An aspartate set between a valine and a methionine marks the helical face of this target, the iron-only hydrogenase system regulator from Anaerofustis (the sequence may be one domain of the protein). The binder is an antibody Fv. Structures and outcomes here are computed rather than measured, with each change judged by how a model rates the predicted interface.

Target: MRIAVVSMVLDDPTSVQKEVNEVIGSYKDIIKGRMGVPLPDEDVSIISIAVVGEVDMINAFTGRLGKIPNVQVKTSFSKKEI

Starting Fv: VH: QVQLQESGPGLVKPSETLSLTCTVSGGSMSDTDTIWTWIRQSPGKGLEWIGHIFADGFAFYNPSLKSRLTISIDTSKTQFSLKLSSVTAADTAIYYCVRRRFSNRITIWGQGTMVTVSS VL: DIQMTQSPSSLSASVGDRVTITCQASQDIVDFLNWYQQKPGKAPKLLIYDAKKLYTGVPSRFSGSGSGTDFTFTISSLQPEDIATYFCQHLYDALWAFGGGTKVEIK

Predicted structure:
Amino acid sequence: MRIAVVSMVLDDPTSVQKEVNEVIGSYKDIIKGRMGVPLPDEDVSIISIAVVGEVDMINAFTGRLGKIPNVQVKTSFSKKEI
Amino acid sequence: QVQLQESGPGLVKPSETLSLTCTVSGGSMSDTDTIWTWIRQSPGKGLEWIGHIFADGFAFYNPSLKSRLTISIDTSKTQFSLKLSSVTAADTAIYYCVRRRFSNRITIWGQGTMVTVSS
Amino acid sequence: DIQMTQSPSSLSASVGDRVTITCQASQDIVDFLNWYQQKPGKAPKLLIYDAKKLYTGVPSRFSGSGSGTDFTFTISSLQPEDIATYFCQHLYDALWAFGGGTKVEIK
Repeated sequence: MRIAVVSMVLDDPTSVQKEVNEVIGSYKDIIKGRMGVPLPDEDVSIISIAVVGEVDMINAFTGRLGKIPNVQVKTSFSKKEI
Repeated sequence: QVQLQESGPGLVKPSETLSLTCTVSGGSMSDTDTIWTWIRQSPGKGLEWIGHIFADGFAFYNPSLKSRLTISIDTSKTQFSLKLSSVTAADTAIYYCVRRRFSNRITIWGQGTMVTVSS
Repeated sequence: DIQMTQSPSSLSASVGDRVTITCQASQDIVDFLNWYQQKPGKAPKLLIYDAKKLYTGVPSRFSGSGSGTDFTFTISSLQPEDIATYFCQHLYDALWAFGGGTKVEIK
């Protein structure tokens, strides 16, 4: 089991928000917390998600998010293993 | 108990489509913590990841092959497949199908099948 | 894309020798790195996962170390049955990549 933060920047959030939320919903078992900050004047949204799970599952989650147009995804892994 | 077997033509002509099938026995393909993977090995390039597919049909492709590559899955037949279009001699390799289970990191490899691209 | 650079490409050693193989990742991959052994005509076999953890049933003469970008695989005392090609692989993300391999031979 690994601990990570998955950070996303959504360019044109209205066009992609539904698909992003569907992927998040499909991976609820690894999600421990979510924070979203809309920046409507910039047409951008920021989402940060705390995850705990097997690394392959985290990578499946982030890989699916990264294939959505206008979604940039970065993952920061803790060095700790639990 | 789970076994994977590659099948398809061993010889493919340049510019044609390489088509391989992996048949899975001794288990199902519907688990959500499993990916189904193609990997190839050539004398000049060693091991090269081709792509993954999930039970729901979502696939990841190696960017270097993406424009020519399709991976498909049929969980009712316990099979997944590879199609690589417009092949050249550089696509000559042993092709392996692989199952990776996330929870216990068990990785099962097929025996491999040699595919030669030649006139 | 993350590239894995493995060295040497081949080596010869005597039975009982210590053998060392290295892999370098093009970016920090934490410890998400596997080592495989491949004997001629066979599929690769997992030896080491998470850079340093020995997979079940693998002899203790095999070991791994490192984190970040620089990783080392060691055979403490080479045995005749260890003639094989060895590969590293990162699993930092879904876009897997392998090192170029190291062919190990007995003198």

H: and L: mark the binder's heavy and light chains, and unprefixed residues belong to the target. Numbering runs sequentially along each chain instead of following an antibody scheme. Each variant is made from and compared with the template, meaning the best design so far.

At the start, the heavy chain covers the helical face from D56 to K67. The light chain meets V55 and N59 there and extends to the strand residues R2 and F77 and the loop residue E81.

Together, H:R100G, L:F32Y and L:Y92R are predicted to weaken binding sharply. In the template, H:R100 in CDR-H3 forms a salt bridge with target D56, and L:F32 in CDR-L1 rests against R2, V55 and F77. L:Y92 in CDR-L3 touches F77 and makes a backbone hydrogen bond to N59. The variant has no reliable pose. Glycine cannot keep the salt bridge, and the other swaps bring polar groups to a hydrophobic patch, so any of them could be responsible.

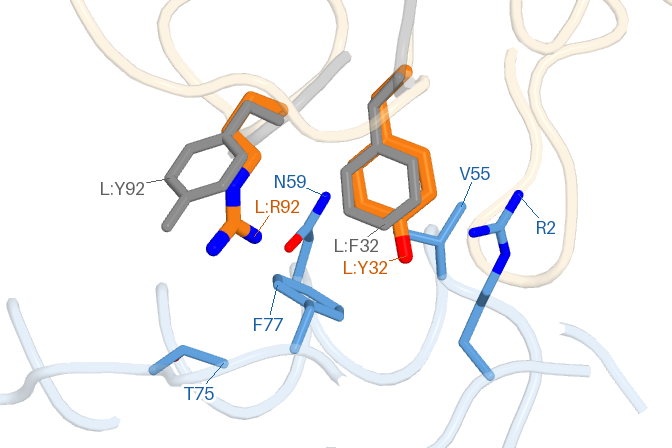
L:F32Y and L:Y92R overlaid on the template's pose near R2, V55, N59 and F77, with old side chains gray, new ones orange and target residues blue. Only one of the repeated predictions is pictured each time, with dashes for its possible hydrogen bonds; the discussion ignores those that don't recur across predictions.

With H:F54I, predicted binding is essentially unchanged. This CDR-H2 phenylalanine lies against A60, whereas isoleucine only grazes A60 and R64, and nearby H:F60 loses touch with K67. The ring seems to contribute little, but the swap offers no gain and is not kept.

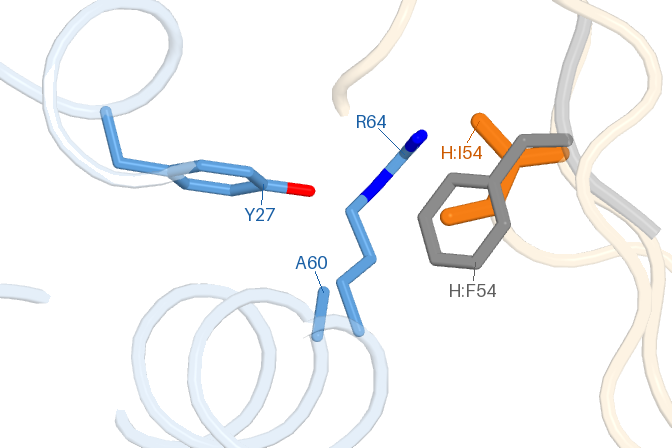
H:F54I with target Y27, A60 and R64.

Pairing H:R105H with L:K53R reduces predicted binding. Histidine takes a positive charge in CDR-H3 away from R2 and makes no lasting contact, while arginine in CDR-L2 preserves the lysine's salt bridge to E81. Both look harmless, so the contacts leave the loss unexplained.

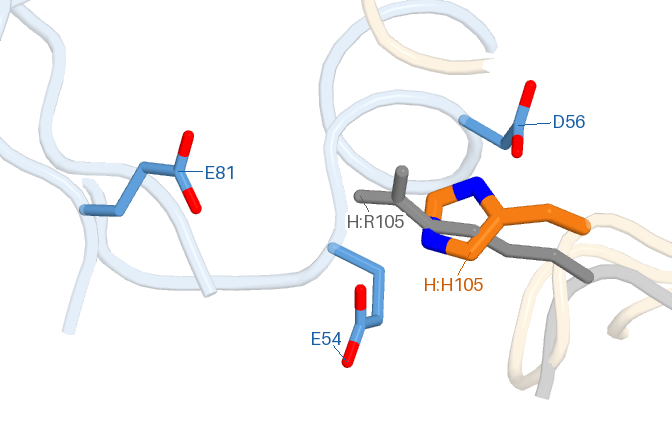
H:R105H with target E54, D56 and E81.

Predicted binding is greatly reduced by H:D56Y with L:L91T, and the model cannot place the Fv with confidence. Tyrosine lacks the charge that pairs H:D56, in CDR-H2, with R64. L:L91 in CDR-L3 bonds to N59 through backbone atoms, which threonine retains, although a smaller, polar side chain might support the loop differently.

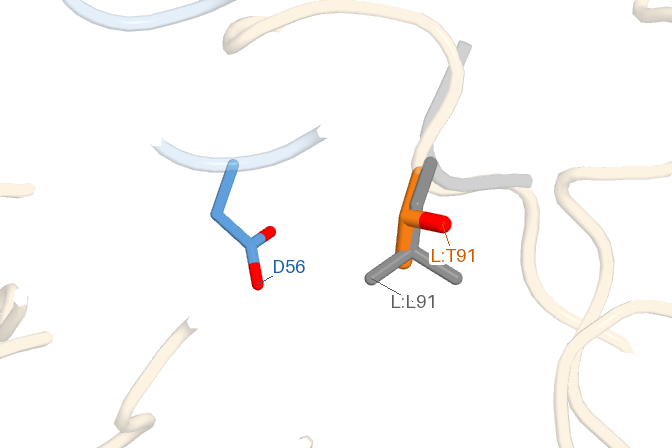
L:L91T overlaid on the template's pose beside target D56.

H:D56Q plus H:F102Y is also predicted to weaken binding severely, leaving the pose uncertain. Glutamine is polar but neutral, so the R64 salt bridge is again impossible. Tyrosine adds a hydroxyl where H:F102 in CDR-H3 presses against target D56 and M57. Both variants that neutralize H:D56 fare badly, which suggests its charge matters, though neither tests it alone.

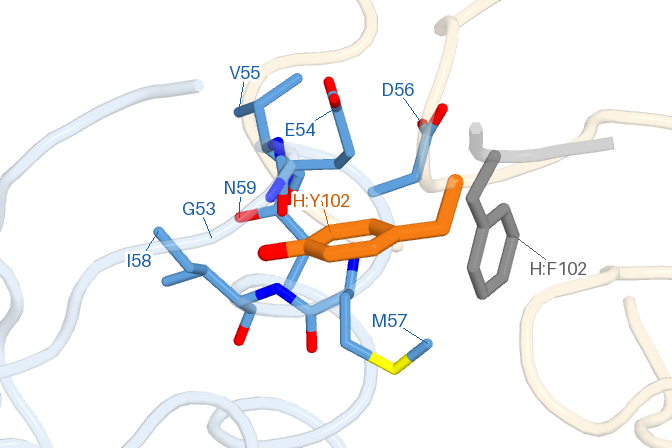
H:F102Y overlaid on the template's pose along target G53 to N59, including D56 and M57.

On its own, H:F58W reduces predicted binding. The CDR-H2 phenylalanine lies along R64 and K67, whose long aliphatic stems suit a flat ring. Tryptophan keeps these contacts and reaches G63, but H:F60 comes away from K67. That contact also disappears with the neutral H:F54I, so it is a weak explanation; the double ring may simply fit less well.

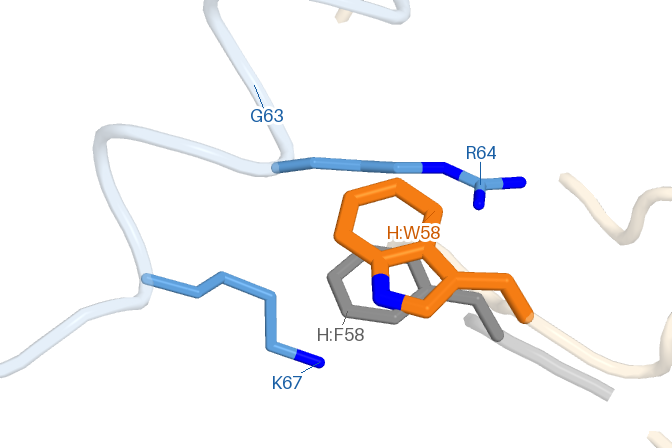
H:F58W with target G63, R64 and K67.

The combination of H:F58I, L:F32L and L:L91P is predicted to weaken binding a great deal. No dependable pose emerges. The swaps remove the ring lying on R64 and K67, shrink the side chain over V55 and F77, and put proline where the backbone bonds to N59. Proline could distort CDR-L3, but the effects cannot be separated.

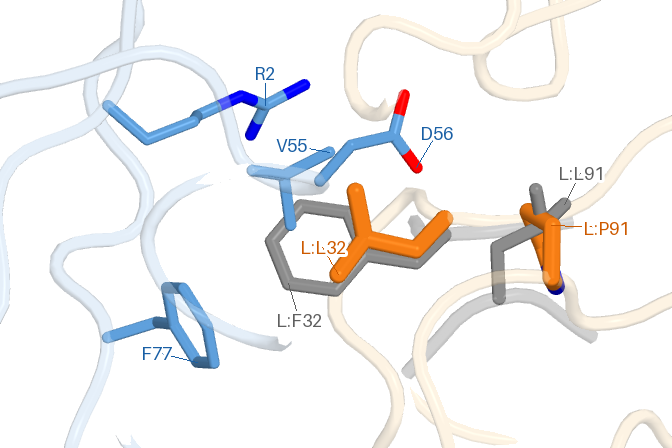
L:F32L and L:L91P overlaid on the template's pose near target R2, V55, D56 and F77.

H:F54L with L:F32L improves predicted binding, and this variant becomes the template. H:L54 only brushes Y27 and R64. L:L32 holds on to V55 and F77 but no longer touches R2. Around them, L:V30 gains contact with K79 and L:A94 with N59, while L:Y92 loses its backbone bond to N59 and H:F60 leaves K67. The smaller leucine may let the light chain settle differently, although neither swap is isolated. L:F32L alone is evidently not enough to explain the previous variant's loss.

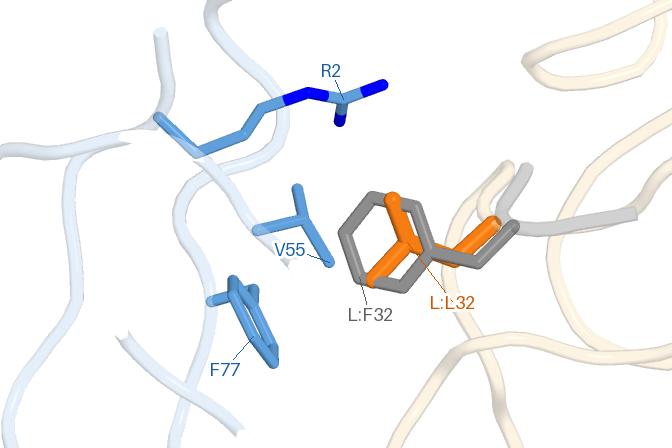
L:F32L with target R2, V55 and F77.

For H:R100K with L:Y92V, predicted binding is reduced. Lysine keeps the salt bridge to target D56 but packs less against it. In this template L:Y92 lies on F77 and hydrogen bonds to the T75 backbone; valine does neither and scarcely reaches N59. L:D93 gains hydrogen bonds to N59 and T62, but the recent L:V30 and L:A94 contacts vanish. Losing the tyrosine is a plausible cause.

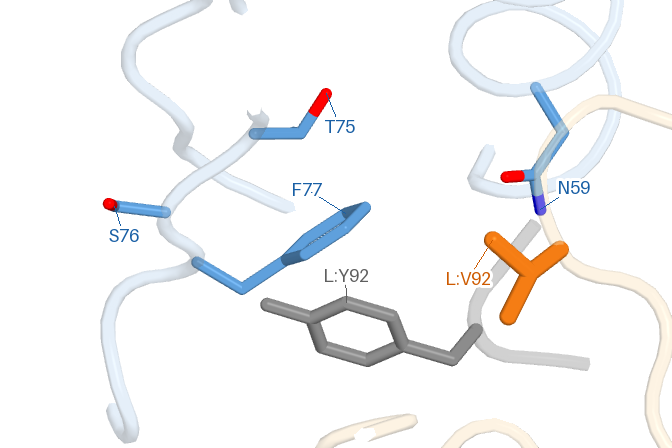
L:Y92V with target N59, T75, S76 and F77.

H:F58Y leaves predicted binding about the same and is not adopted. Tyrosine lies on R64 and K67 as phenylalanine does, and H:F60 picks up R64. A single aromatic ring appears to suit this spot, with or without a hydroxyl.

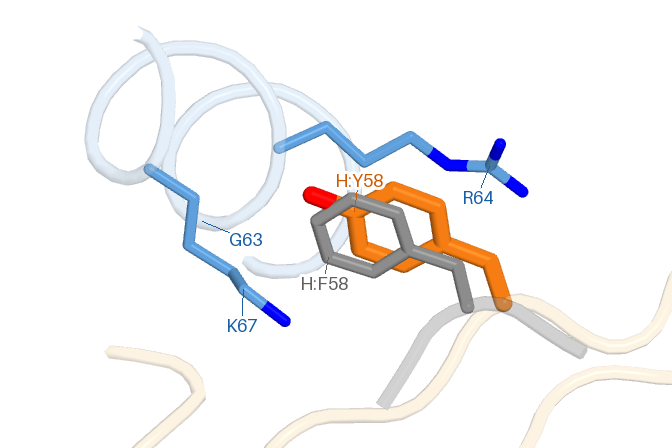
H:F58Y with target G63, R64 and K67.

After L:A94P, predicted binding is practically unchanged. Proline maintains this CDR-L3 position's contact with N59 and adds G63. The loop apparently tolerates it, but the extra contact brings no clear benefit and the template keeps alanine.

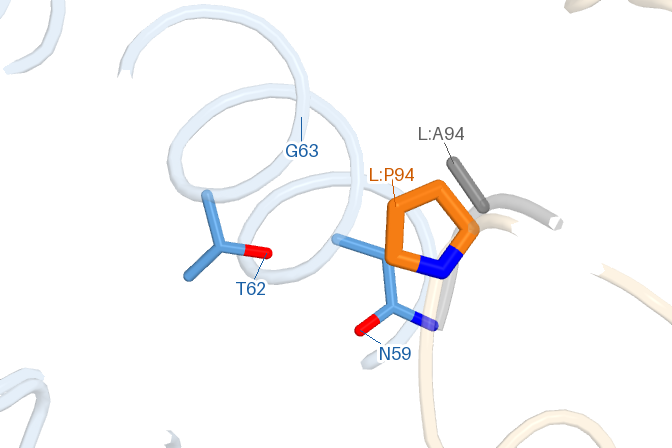
L:A94P with target N59, T62 and G63.

H:R100K, L:L91I and L:D93T together are predicted to strengthen binding, and all enter the template. H:K100 again pairs with target D56, which now also touches H:I35. L:I91 retains the backbone bond to N59 and adds hydrophobic contact with V55, while L:T93, like the aspartate it replaces, hardly meets N59. Better coverage of V55 may help, though no single swap can be credited. Lysine's presence here also points toward L:Y92V as the cost in the earlier pair.

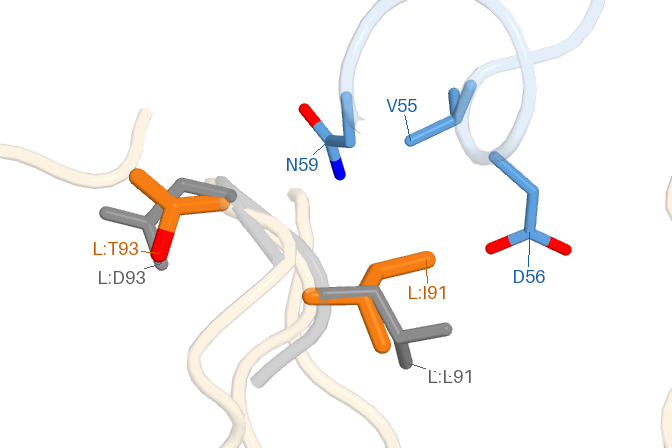
L:L91I and L:D93T with target V55, D56 and N59.

The single swap H:I35L improves predicted binding and is carried forward. This CDR-H1 position actually touches target D56 less as leucine. Elsewhere, L:D31 gains contact with K79, which also comes close to the like-charged L:K52. The contacts give no clear reason for the gain, which may reflect a small shift in how the Fv sits.

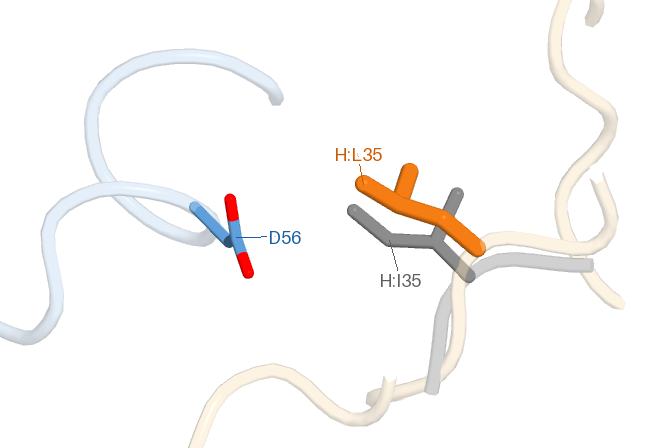
H:I35L with target D56.

Combining H:F102M, H:R105S and L:K53R is predicted to weaken binding. Methionine still covers target D56 and M57, position H:105 has no stable contact before or after, and L:R53 keeps the E81 salt bridge with added packing. L:V30 loses contact with F77, and L:K52 is no longer near K79. The cause is unclear, although this is the second loss that combines L:K53R with removal of H:R105.

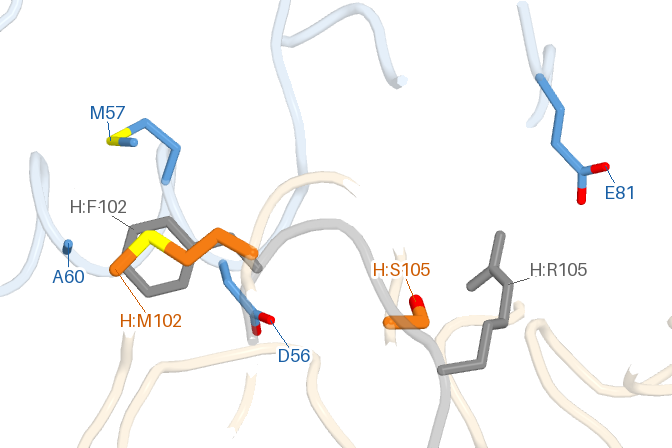
H:F102M and H:R105S with target D56, M57, A60 and E81.

With L:L32E, L:D50E and L:T93L, predicted binding is strongly reduced. L:E32 hydrogen bonds to N59 but places a charge against V55 and F77, where shedding water is probably costly. L:E50 in CDR-L2 keeps the aspartate's salt bridge to R2 and its unfavorable closeness to E81. L:L93 gains a backbone bond to N59 and contact with T62, while L:V30 and L:D31 both leave K79. The charge on the hydrophobic patch is the likeliest problem, but it is not tested alone.

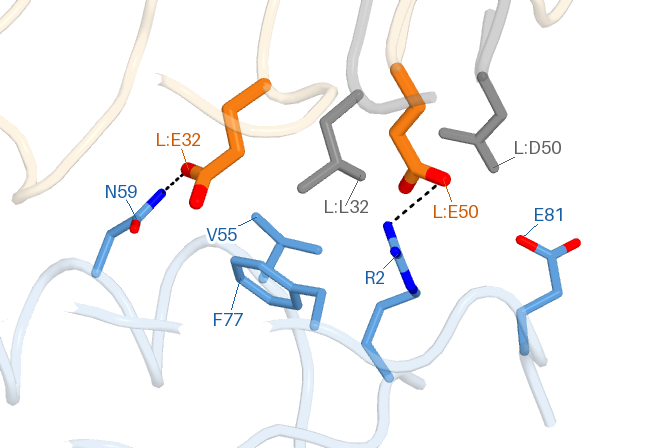
L:L32E and L:D50E with target R2, V55, N59, F77 and E81.

The best design overall carries H:I35L, H:F54L, H:R100K, L:F32L, L:L91I and L:D93T. Its predicted binding is much improved over the start, and its modelled interface is confident.

Final Fv: VH: QVQLQESGPGLVKPSETLSLTCTVSGGSMSDTDTLWTWIRQSPGKGLEWIGHILADGFAFYNPSLKSRLTISIDTSKTQFSLKLSSVTAADTAIYYCVRKRFSNRITIWGQGTMVTVSS VL: DIQMTQSPSSLSASVGDRVTITCQASQDIVDLLNWYQQKPGKAPKLLIYDAKKLYTGVPSRFSGSGSGTDFTFTISSLQPEDIATYFCQHIYTALWAFGGGTKVEIK

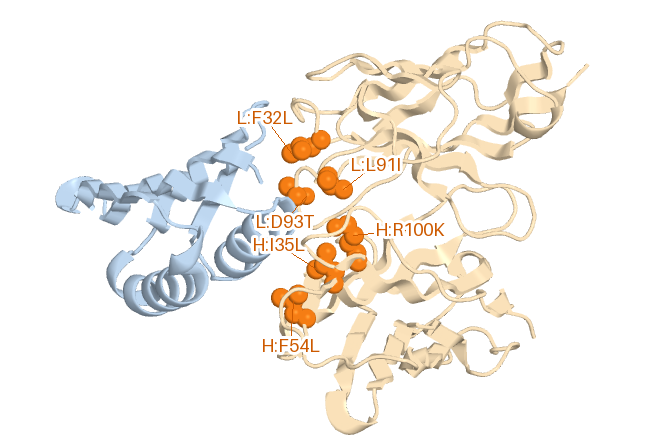
The final complex, with the target pale blue, the binder pale orange and side chains that differ from the start as orange spheres.

For this target, the predictions favor nonpolar side chains over V55 and F77, surrounded by matched charges. Leucine at L:32 and isoleucine at L:91 cover that patch, with L:91 also making a backbone bond to N59 and tyrosine at L:92 spanning F77 and the T75 backbone. The favored charges are a base at H:100 for target D56, an acid at H:56 for R64, acids at L:31 and L:50 for R2, and lysine at L:53 for E81. Single aromatic rings suit H:58, along R64 and K67, and H:102, over target D56 and M57. Leucine is preferred to isoleucine at H:35, while H:54 appears to need no ring.

The predictions disfavor tryptophan at H:58. With less certainty, because the swaps come in groups, they also argue against neutralizing H:56 or H:100, putting a charge at L:32, using threonine or proline at L:91, and replacing L:Y92. Added contacts alone do not reliably improve predicted binding.